# Fitting a minibinder to a calmodulin-like protein

The binder covers a mostly helical surface in the C-terminal half of its target, a calmodulin-alpha-like protein from Protostomia. Methionines and aromatic side chains form an oily patch there, among many acidic residues. The binder is a 91-residue miniprotein that meets this surface mainly through helices 1 and 3.

Target sequence: MADQLTVEEIEEIREGFNLFDKNEDGNIPITNLGLVMRSLGRNPTESELRDMITEIDIDKRGVVEFDDFLIMMERYMHNVSTENEIREAFRVFDPDGNGFLTVADLKDIMTTMGEQLSEEEVEEMIKDADVNNEGHINYNDYVTKMFQYQ

Starting binder: SKKRRYYQKLIKILKKLLKIIEKIKKFKDSKDNSDEERIELFKKLKEEFYEENGGDENHKFFYRFLVIVFKRFFGGKDDELAEELIKLIKK

Modelled complex:
């Protein structure tokens, strides 16, 4: 339940947005979206920016209102945070930083902690993860795939 | 879809592990702590997992996970802590 922004976070976002709201009308030019996000310490990729602009500027007005910006920021921060947290969990099992897990480690993770997966589910997920049947899993790629299903 | 549900289960497992990692990190960040205090935290987390999971067998992965996390946060120059923790999970 810690997925919502705090009051302090919302005010920080508002302050950053307001720096770019030159007309004080509650809007910023959509071309400044990346600048605003970077001023808030975020670093969206160009692909992420294009997706956000497409979602926000449906009517092609060329501006973004604060309420829409806040909704977008909440989604961005939640998605990046969750996916990155999952990457960090996998990195615990890769202390040397090779970028890989063994199939045995992934099976162990899958068969622990209450929400156990059936044997069939585990085998299917291992097949998705071990793309070349070499017994090694590129977990950064696997996390990307995992979140495509979400 | 079927794959969506599998991956939701895995994400839930990984989030539970992350909560434990954060608890250990907060302990590290909150004050200087001795190896004895770290060992006591390890025992506490081990006991909490045992209680939450019905006291069942096959906790070997979870205990190995705890050793890995403790080594990552508190391990350093000589790994004596990791060796003590390994002894605890063999009992």
């Amino acid at each position: 339940m810690a997925d919502q922004l705090t009051v302090e976070e919302i005010e920080e976002i508002r302050e950053g947005f307001n720096l770019f709201d030159k007309n004080e009308d509650g809007n910023i030019p959509i071309t400044n979206l990346g600048l605003v996000m970077r001023s808030l310490g975020r670093n969206p990729t160009e692909s992420e920016l294009r997706d956000m602009i497409t979602e926000i500027d449906i009517d092609k007005r060329g501006v973004v209102e604060f309420d829409d910006f806040l909704i977008m920021m909440e989604r961005y921060m939640h998605n990046v945070s969750t996916e990155n947290e999952i990457r960090e969990a996998f990195r615990v099992f890769d202390p040397d930083g090779n970028g890989f897990l063994t199939v045995a480690d992934l099976k162990d993770i899958m068969t622990t902690m209450g929400e156990q997966l059936s044997e069939e589910e585990v085998e299917e997920m291992i097949k998705d993860a071990d793309v070349n049947n070499e017994g090694h899993i590129n977990y950064n790629d696997y996390v990307t795939k995992m979140f495509q299903y979400q | 879809s079927k794959k969506r549900r599998y991956y939701q289960k895995l994400i839930k497992i990984l989030k539970k592990l992350l909560k434990i990692i954060e608890k250990i990190k907060k302990f590290k960040d909150s004050k200087d702590n001795s190896d004895e205090e770290r060992i006591e935290l390890f025992k506490k987390l081990k006991e909490e997992f045992y209680e939450e999971n019905g006291g069942d067998e096959n906790h070997k992965f979870f205990y190995r996970f705890l050793v890995i996390v403790f080594k990552r946060f508190f391990g350093g120059k000589d790994d004596e802590l990791a060796e003590e923790l390994i002894k605890l999970i063999k009992k």

Every structure and effect on binding here is a model's prediction, presumably a sensible guess but never measured.

## Leu14 to Ala and Arg72 to Pro

Problem: What happens when the binder takes Leu14 to Ala in helix 1 and Arg72 to Pro in helix 3?

Solution: By the model, this variant is far less likely to bind than the start. Leu14 rests against the target's Ile86, Phe90 and Ile109, whereas alanine reaches only Ile86. Arg72 has little contact to lose, but proline may disrupt its helix. Either mutation could be responsible, and neither is kept.

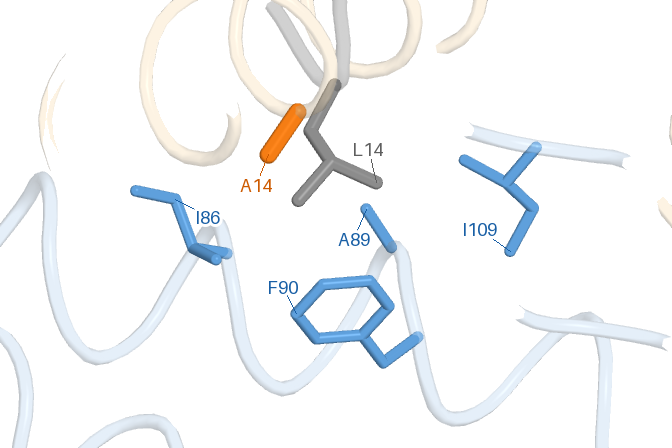
Leu14 to Ala, with the old side chain gray, the new one orange, and target residues Ile86, Ala89, Phe90 and Ile109 blue. The close-ups each come from a single predicted structure, whose polar contacts are dashed; a bond that most other predictions lack is treated as absent in the text.

## Arg64 to Trp

Problem: How does Arg64 to Trp in helix 3 fare?

Solution: Predicted binding hardly changes. Arginine forms salt bridges with the target's Asp105 and Asp108, while tryptophan finds no lasting partner, suggesting that these bridges contribute little. The starting design stays.

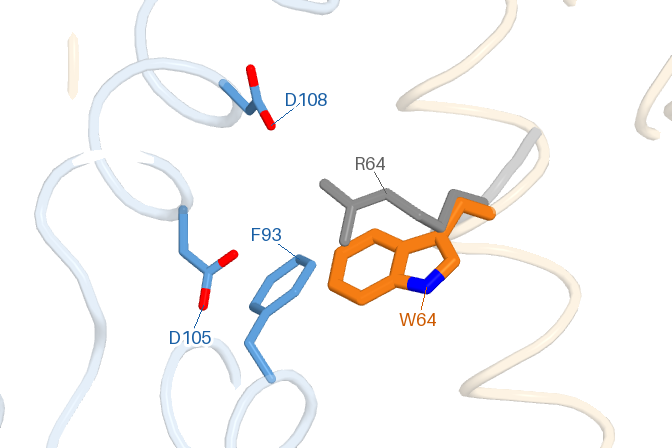
Arg64 to Trp, with target residues Phe93, Asp105 and Asp108.

## Leu18 to Val and Phe61 to Leu

Problem: What comes of pairing Leu18 to Val in helix 1 with Phe61 to Leu in helix 3?

Solution: The model finds the pair about as likely to bind as the start, and it is set aside. Position 18 keeps the target's Glu85 and trades Ala89 for Ile86. Position 61 leaves the target's Phe93, Asp108, Ile109 and Thr112 for Thr111. New packing along helix 1 may offset that loss.

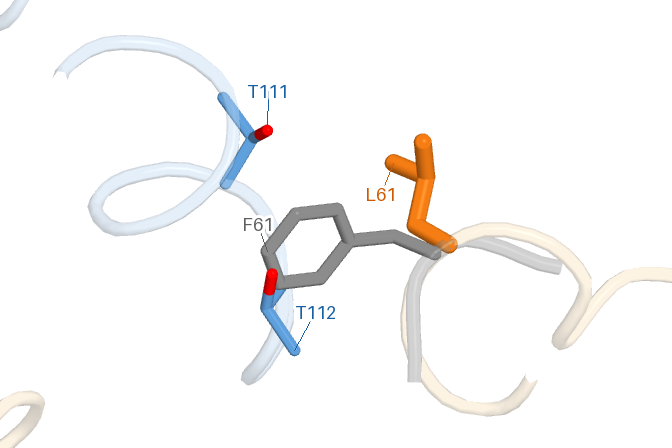
Phe61 to Leu near target Thr111 and Thr112, with the old binder overlaid on the new pose.

## Leu10 to Ile and Phe49 to Ile

Problem: What do Leu10 to Ile in helix 1 and Phe49 to Ile in helix 2 do together?

Solution: They are predicted to destabilize the complex and are dropped. Ile10 stays among the target's methionines and gains Leu117, but loses Tyr142. Position 49 lets go of the target's Met113, and helix 1 loses its polar links to target Glu124. Side-chain shape may matter at either position.

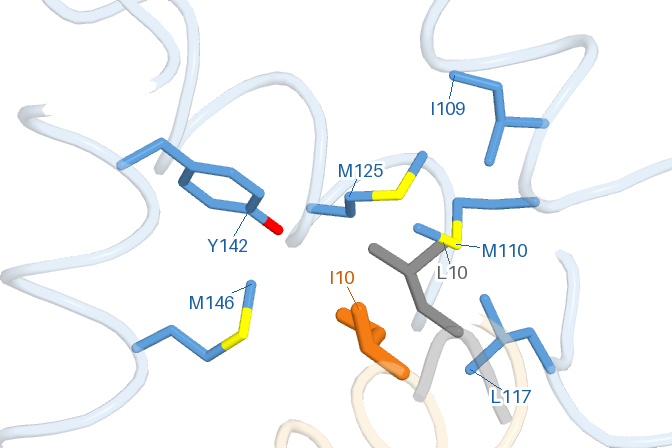
Leu10 to Ile amid target residues including Met110, Leu117, Met125, Tyr142 and Met146.

## Ile11 to Met

Problem: Does Ile11 to Met in helix 1 alter the prediction?

Solution: The computed outcome is much the same, so Ile11 remains. Methionine preserves contact with the target's Met146, Phe147 and Gln150 and adds Ile86. Either hydrophobic side chain seems adequate.

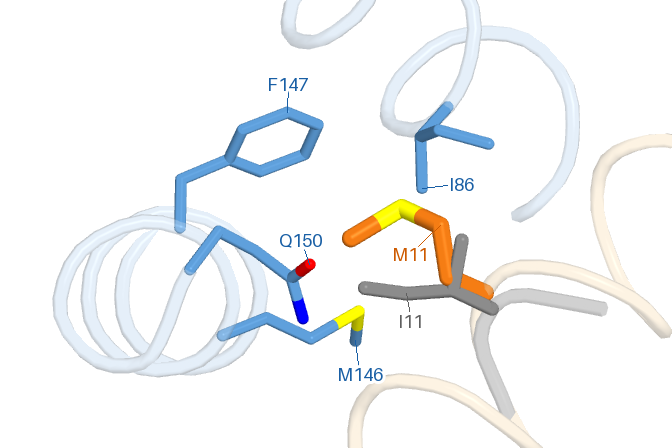
Ile11 to Met, with target residues Ile86, Met146, Phe147 and Gln150.

## Arg64 to Glu

Problem: What follows from the charge reversal Arg64 to Glu?

Solution: The complex is predicted to be about as stable as before, and the mutation is not adopted. The bridges to target Asp105 and Asp108 vanish again. Even a negative charge is tolerated, perhaps because it can turn toward solvent.

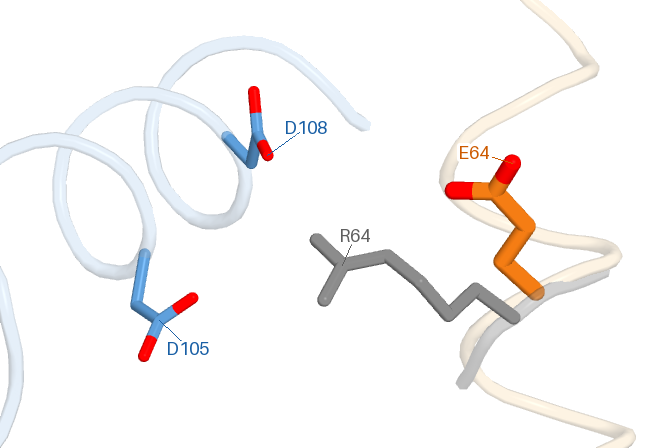
Arg64 to Glu, with the target's Asp105 and Asp108.

## Arg4 to Val and Phe49 to Tyr

Problem: How does the design respond to Arg4 to Val in helix 1 and Phe49 to Tyr in helix 2?

Solution: It is no more or less likely to bind, by the model. Valine only grazes the target's Tyr149, where arginine lay against it, while tyrosine preserves the ring contact with target Met113. The start is still the best design so far.

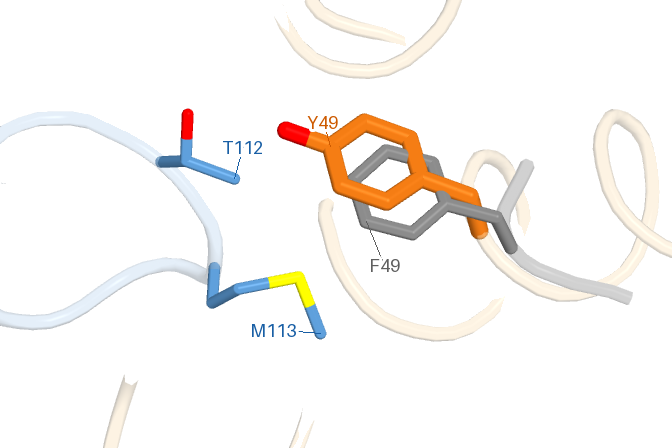
Phe49 to Tyr beside target Thr112 and Met113.

## Leu17 to Phe

Problem: What is the effect of Leu17 to Phe in helix 1?

Solution: The mutation is predicted to stabilize the complex, making this the best design so far. Leucine touches only the target's Met113, but phenylalanine also reaches Phe93, Ile109 and Thr112. The larger ring probably fills hydrophobic space that leucine leaves open. The binder's Asn58 also gains a hydrogen bond to the backbone of target Thr111.

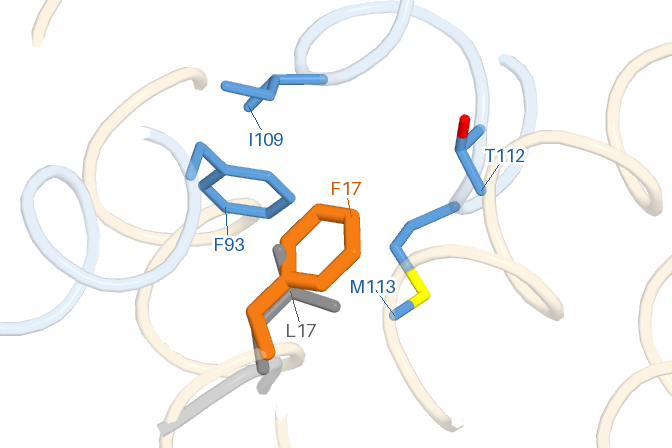
Leu17 to Phe, with target residues Phe93, Ile109, Thr112 and Met113.

## Asn58 to Thr

Problem: With Phe17 in place, what does Asn58 to Thr in helix 3 do?

Solution: Modelled binding stays about level, and Asn58 is retained. Threonine gives up the backbone hydrogen bond to target Thr111 and the contact with Thr112, so neither appears essential.

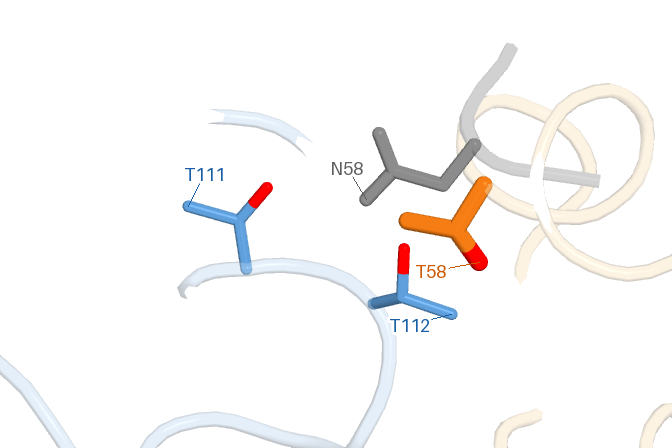
Asn58 to Thr near the target's Thr111 and Thr112.

## Lys3 to Trp and Ile68 to Leu

Problem: How do Lys3 to Trp in helix 1 and Ile68 to Leu in helix 3 turn out?

Solution: By the model, this variant is more likely to bind, and both mutations join Phe17 in the best design so far. Lys3 bridges to the target's Asp128 and touches Tyr149. Tryptophan forgoes the bridge and lies across Glu124, Met125, Asp128 and Tyr149. Leu68 settles against target Val92 and Phe93, where isoleucine merely brushes Val92. Broader packing is a plausible cause, but the credit cannot be divided.

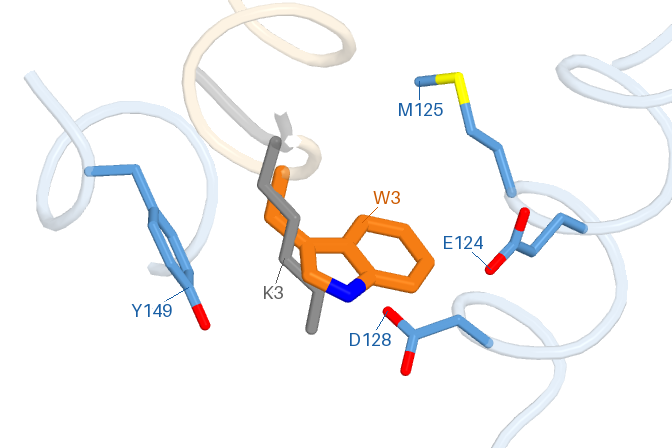
Lys3 to Trp, with target residues Glu124, Met125, Asp128 and Tyr149.

## Tyr7 to Gln and Phe61 to Leu

Problem: What results from Tyr7 to Gln in helix 1 plus Phe61 to Leu in helix 3?

Solution: The pair is predicted to destabilize the complex severely and is discarded. Tyr7 touches the target's Met125, Tyr142, Lys145, Met146 and Tyr149 and hydrogen-bonds to Asp128; glutamine keeps only Met146. Leu61 retains phenylalanine's partners and is tolerated in an earlier pairing. Losing Tyr7 is therefore the likelier cause, though that mutation is not tested alone.

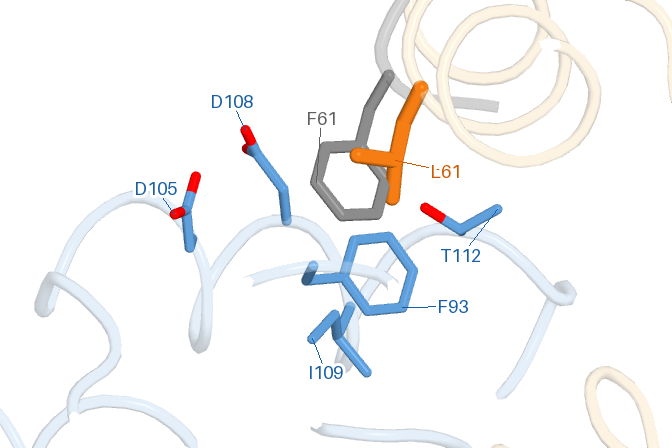
Phe61 to Leu among target residues including Phe93, Asp108, Ile109 and Thr112.

## Lys44 to Glu

Problem: Does Lys44 to Glu in helix 2 make a difference?

Solution: Essentially none is predicted, so Lys44 stays. Neither side chain holds a contact with the target, which probably explains the indifference to charge.

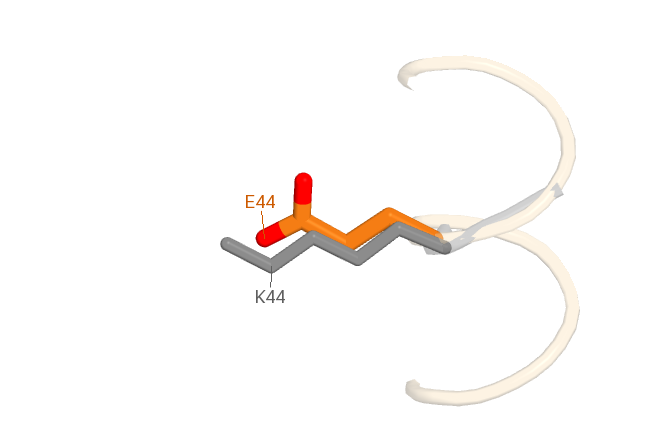
Lys44 to Glu, with no target residue near enough to draw.

## Arg5 to Lys

Problem: What about Arg5 to Lys in helix 1?

Solution: The model rates binding about equally likely, and Arg5 is kept. The positive charge is conserved, and neither residue steadily engages the target.

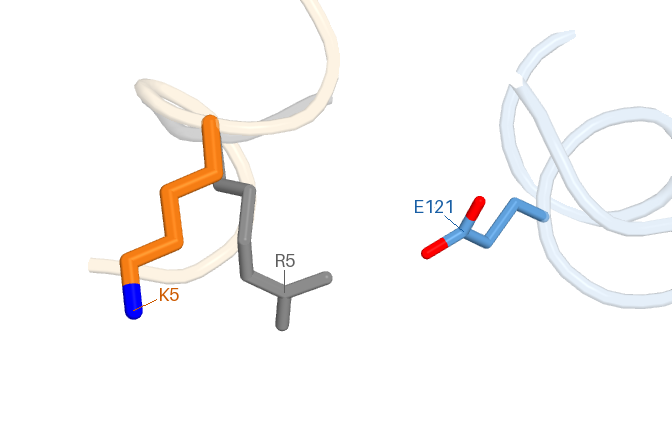
Arg5 to Lys, with the target's Glu121.

## Arg4 to His

Problem: Where does Arg4 to His in helix 1 leave the design?

Solution: Predicted stability is roughly unchanged, and the mutation is passed over. Arginine now only skims the target's Tyr149 and Gln150, while histidine hydrogen-bonds to the Tyr149 backbone. That bond may simply replace one with water.

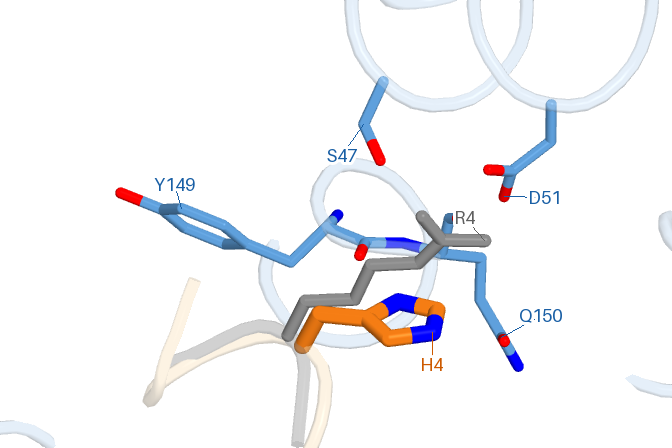
Arg4 to His, with target residues Ser47, Asp51, Tyr149 and Gln150.

## Arg4 to Gln and Val69 to Arg

Problem: What happens with Arg4 to Gln in helix 1 and Val69 to Arg in helix 3?

Solution: Binding becomes less likely, by the model, so neither is carried forward. Position 4 remains marginal, and Arg69 touches the target's Val92 as valine does. Since position 4 tolerates other mutations, a charge against hydrophobic Val92 is the more plausible culprit, though this remains an inference.

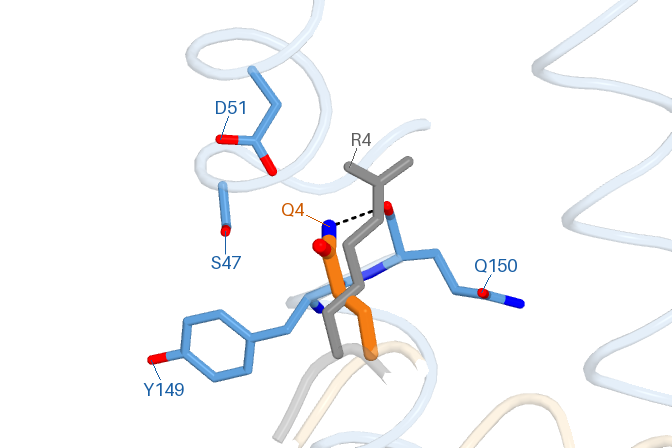
Arg4 to Gln, with the target's Ser47, Asp51, Tyr149 and Gln150.

## Phe65 to Tyr

Problem: How does Phe65 to Tyr in helix 3 fare?

Solution: It is predicted to destabilize the complex, and Phe65 stays. Both rings meet the target's Val92 and Phe93, but binder Leu68 loses target Phe93, and binder Ile21 loses target Ala89. The added hydroxyl may sit poorly on this oily patch and disturb nearby packing.

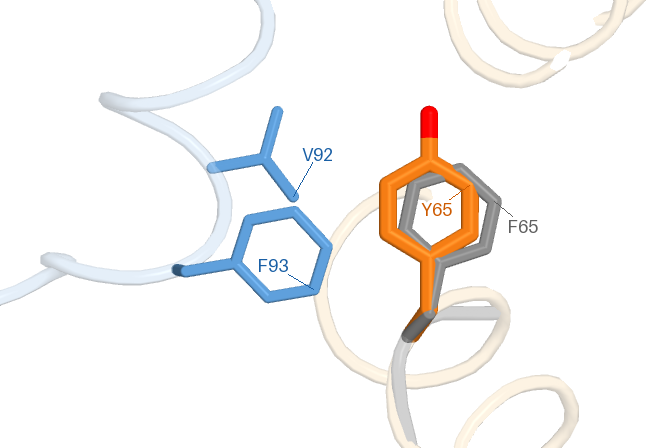
Phe65 to Tyr against target Val92 and Phe93.

## The final design: Lys3 to Trp, Leu17 to Phe and Ile68 to Leu

The overall best design carries these three mutations. By the model, it is far more likely to bind than the start, and its interface is predicted with confidence.

Final binder: SKWRRYYQKLIKILKKFLKIIEKIKKFKDSKDNSDEERIELFKKLKEEFYEENGGDENHKFFYRFLVLVFKRFFGGKDDELAEELIKLIKK

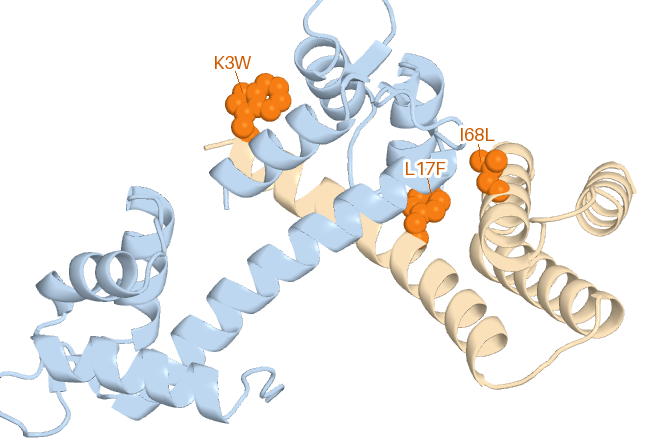
The final complex, with the target pale blue, the binder pale orange and the mutated side chains as orange spheres.

## What this target wants

The predictions favor large hydrophobic side chains along binder helix 1. Phe17 has the clearest support, reaching the target's Phe93 and Ile109. Evidence for Trp3, Tyr7, Leu10 and Leu14, which cover the surface around target Met125, Tyr142 and Phe90, comes from paired mutations. Binder position 11 accepts isoleucine or methionine.

On helix 3, the model favors nonpolar Phe65, Leu68 and Val69 over the patch formed by target Val92 and Phe93. An aromatic ring at binder position 49 maintains contact with target Met113. Binder positions 4, 5, 44, 58 and 64 look permissive, even where hydrogen bonds or salt bridges are lost.

The predictions argue against a hydroxyl at binder position 65 and, less directly, against shrinking Tyr7 or Leu14, pairing isoleucines at 10 and 49, placing arginine at 69, or putting proline at 72.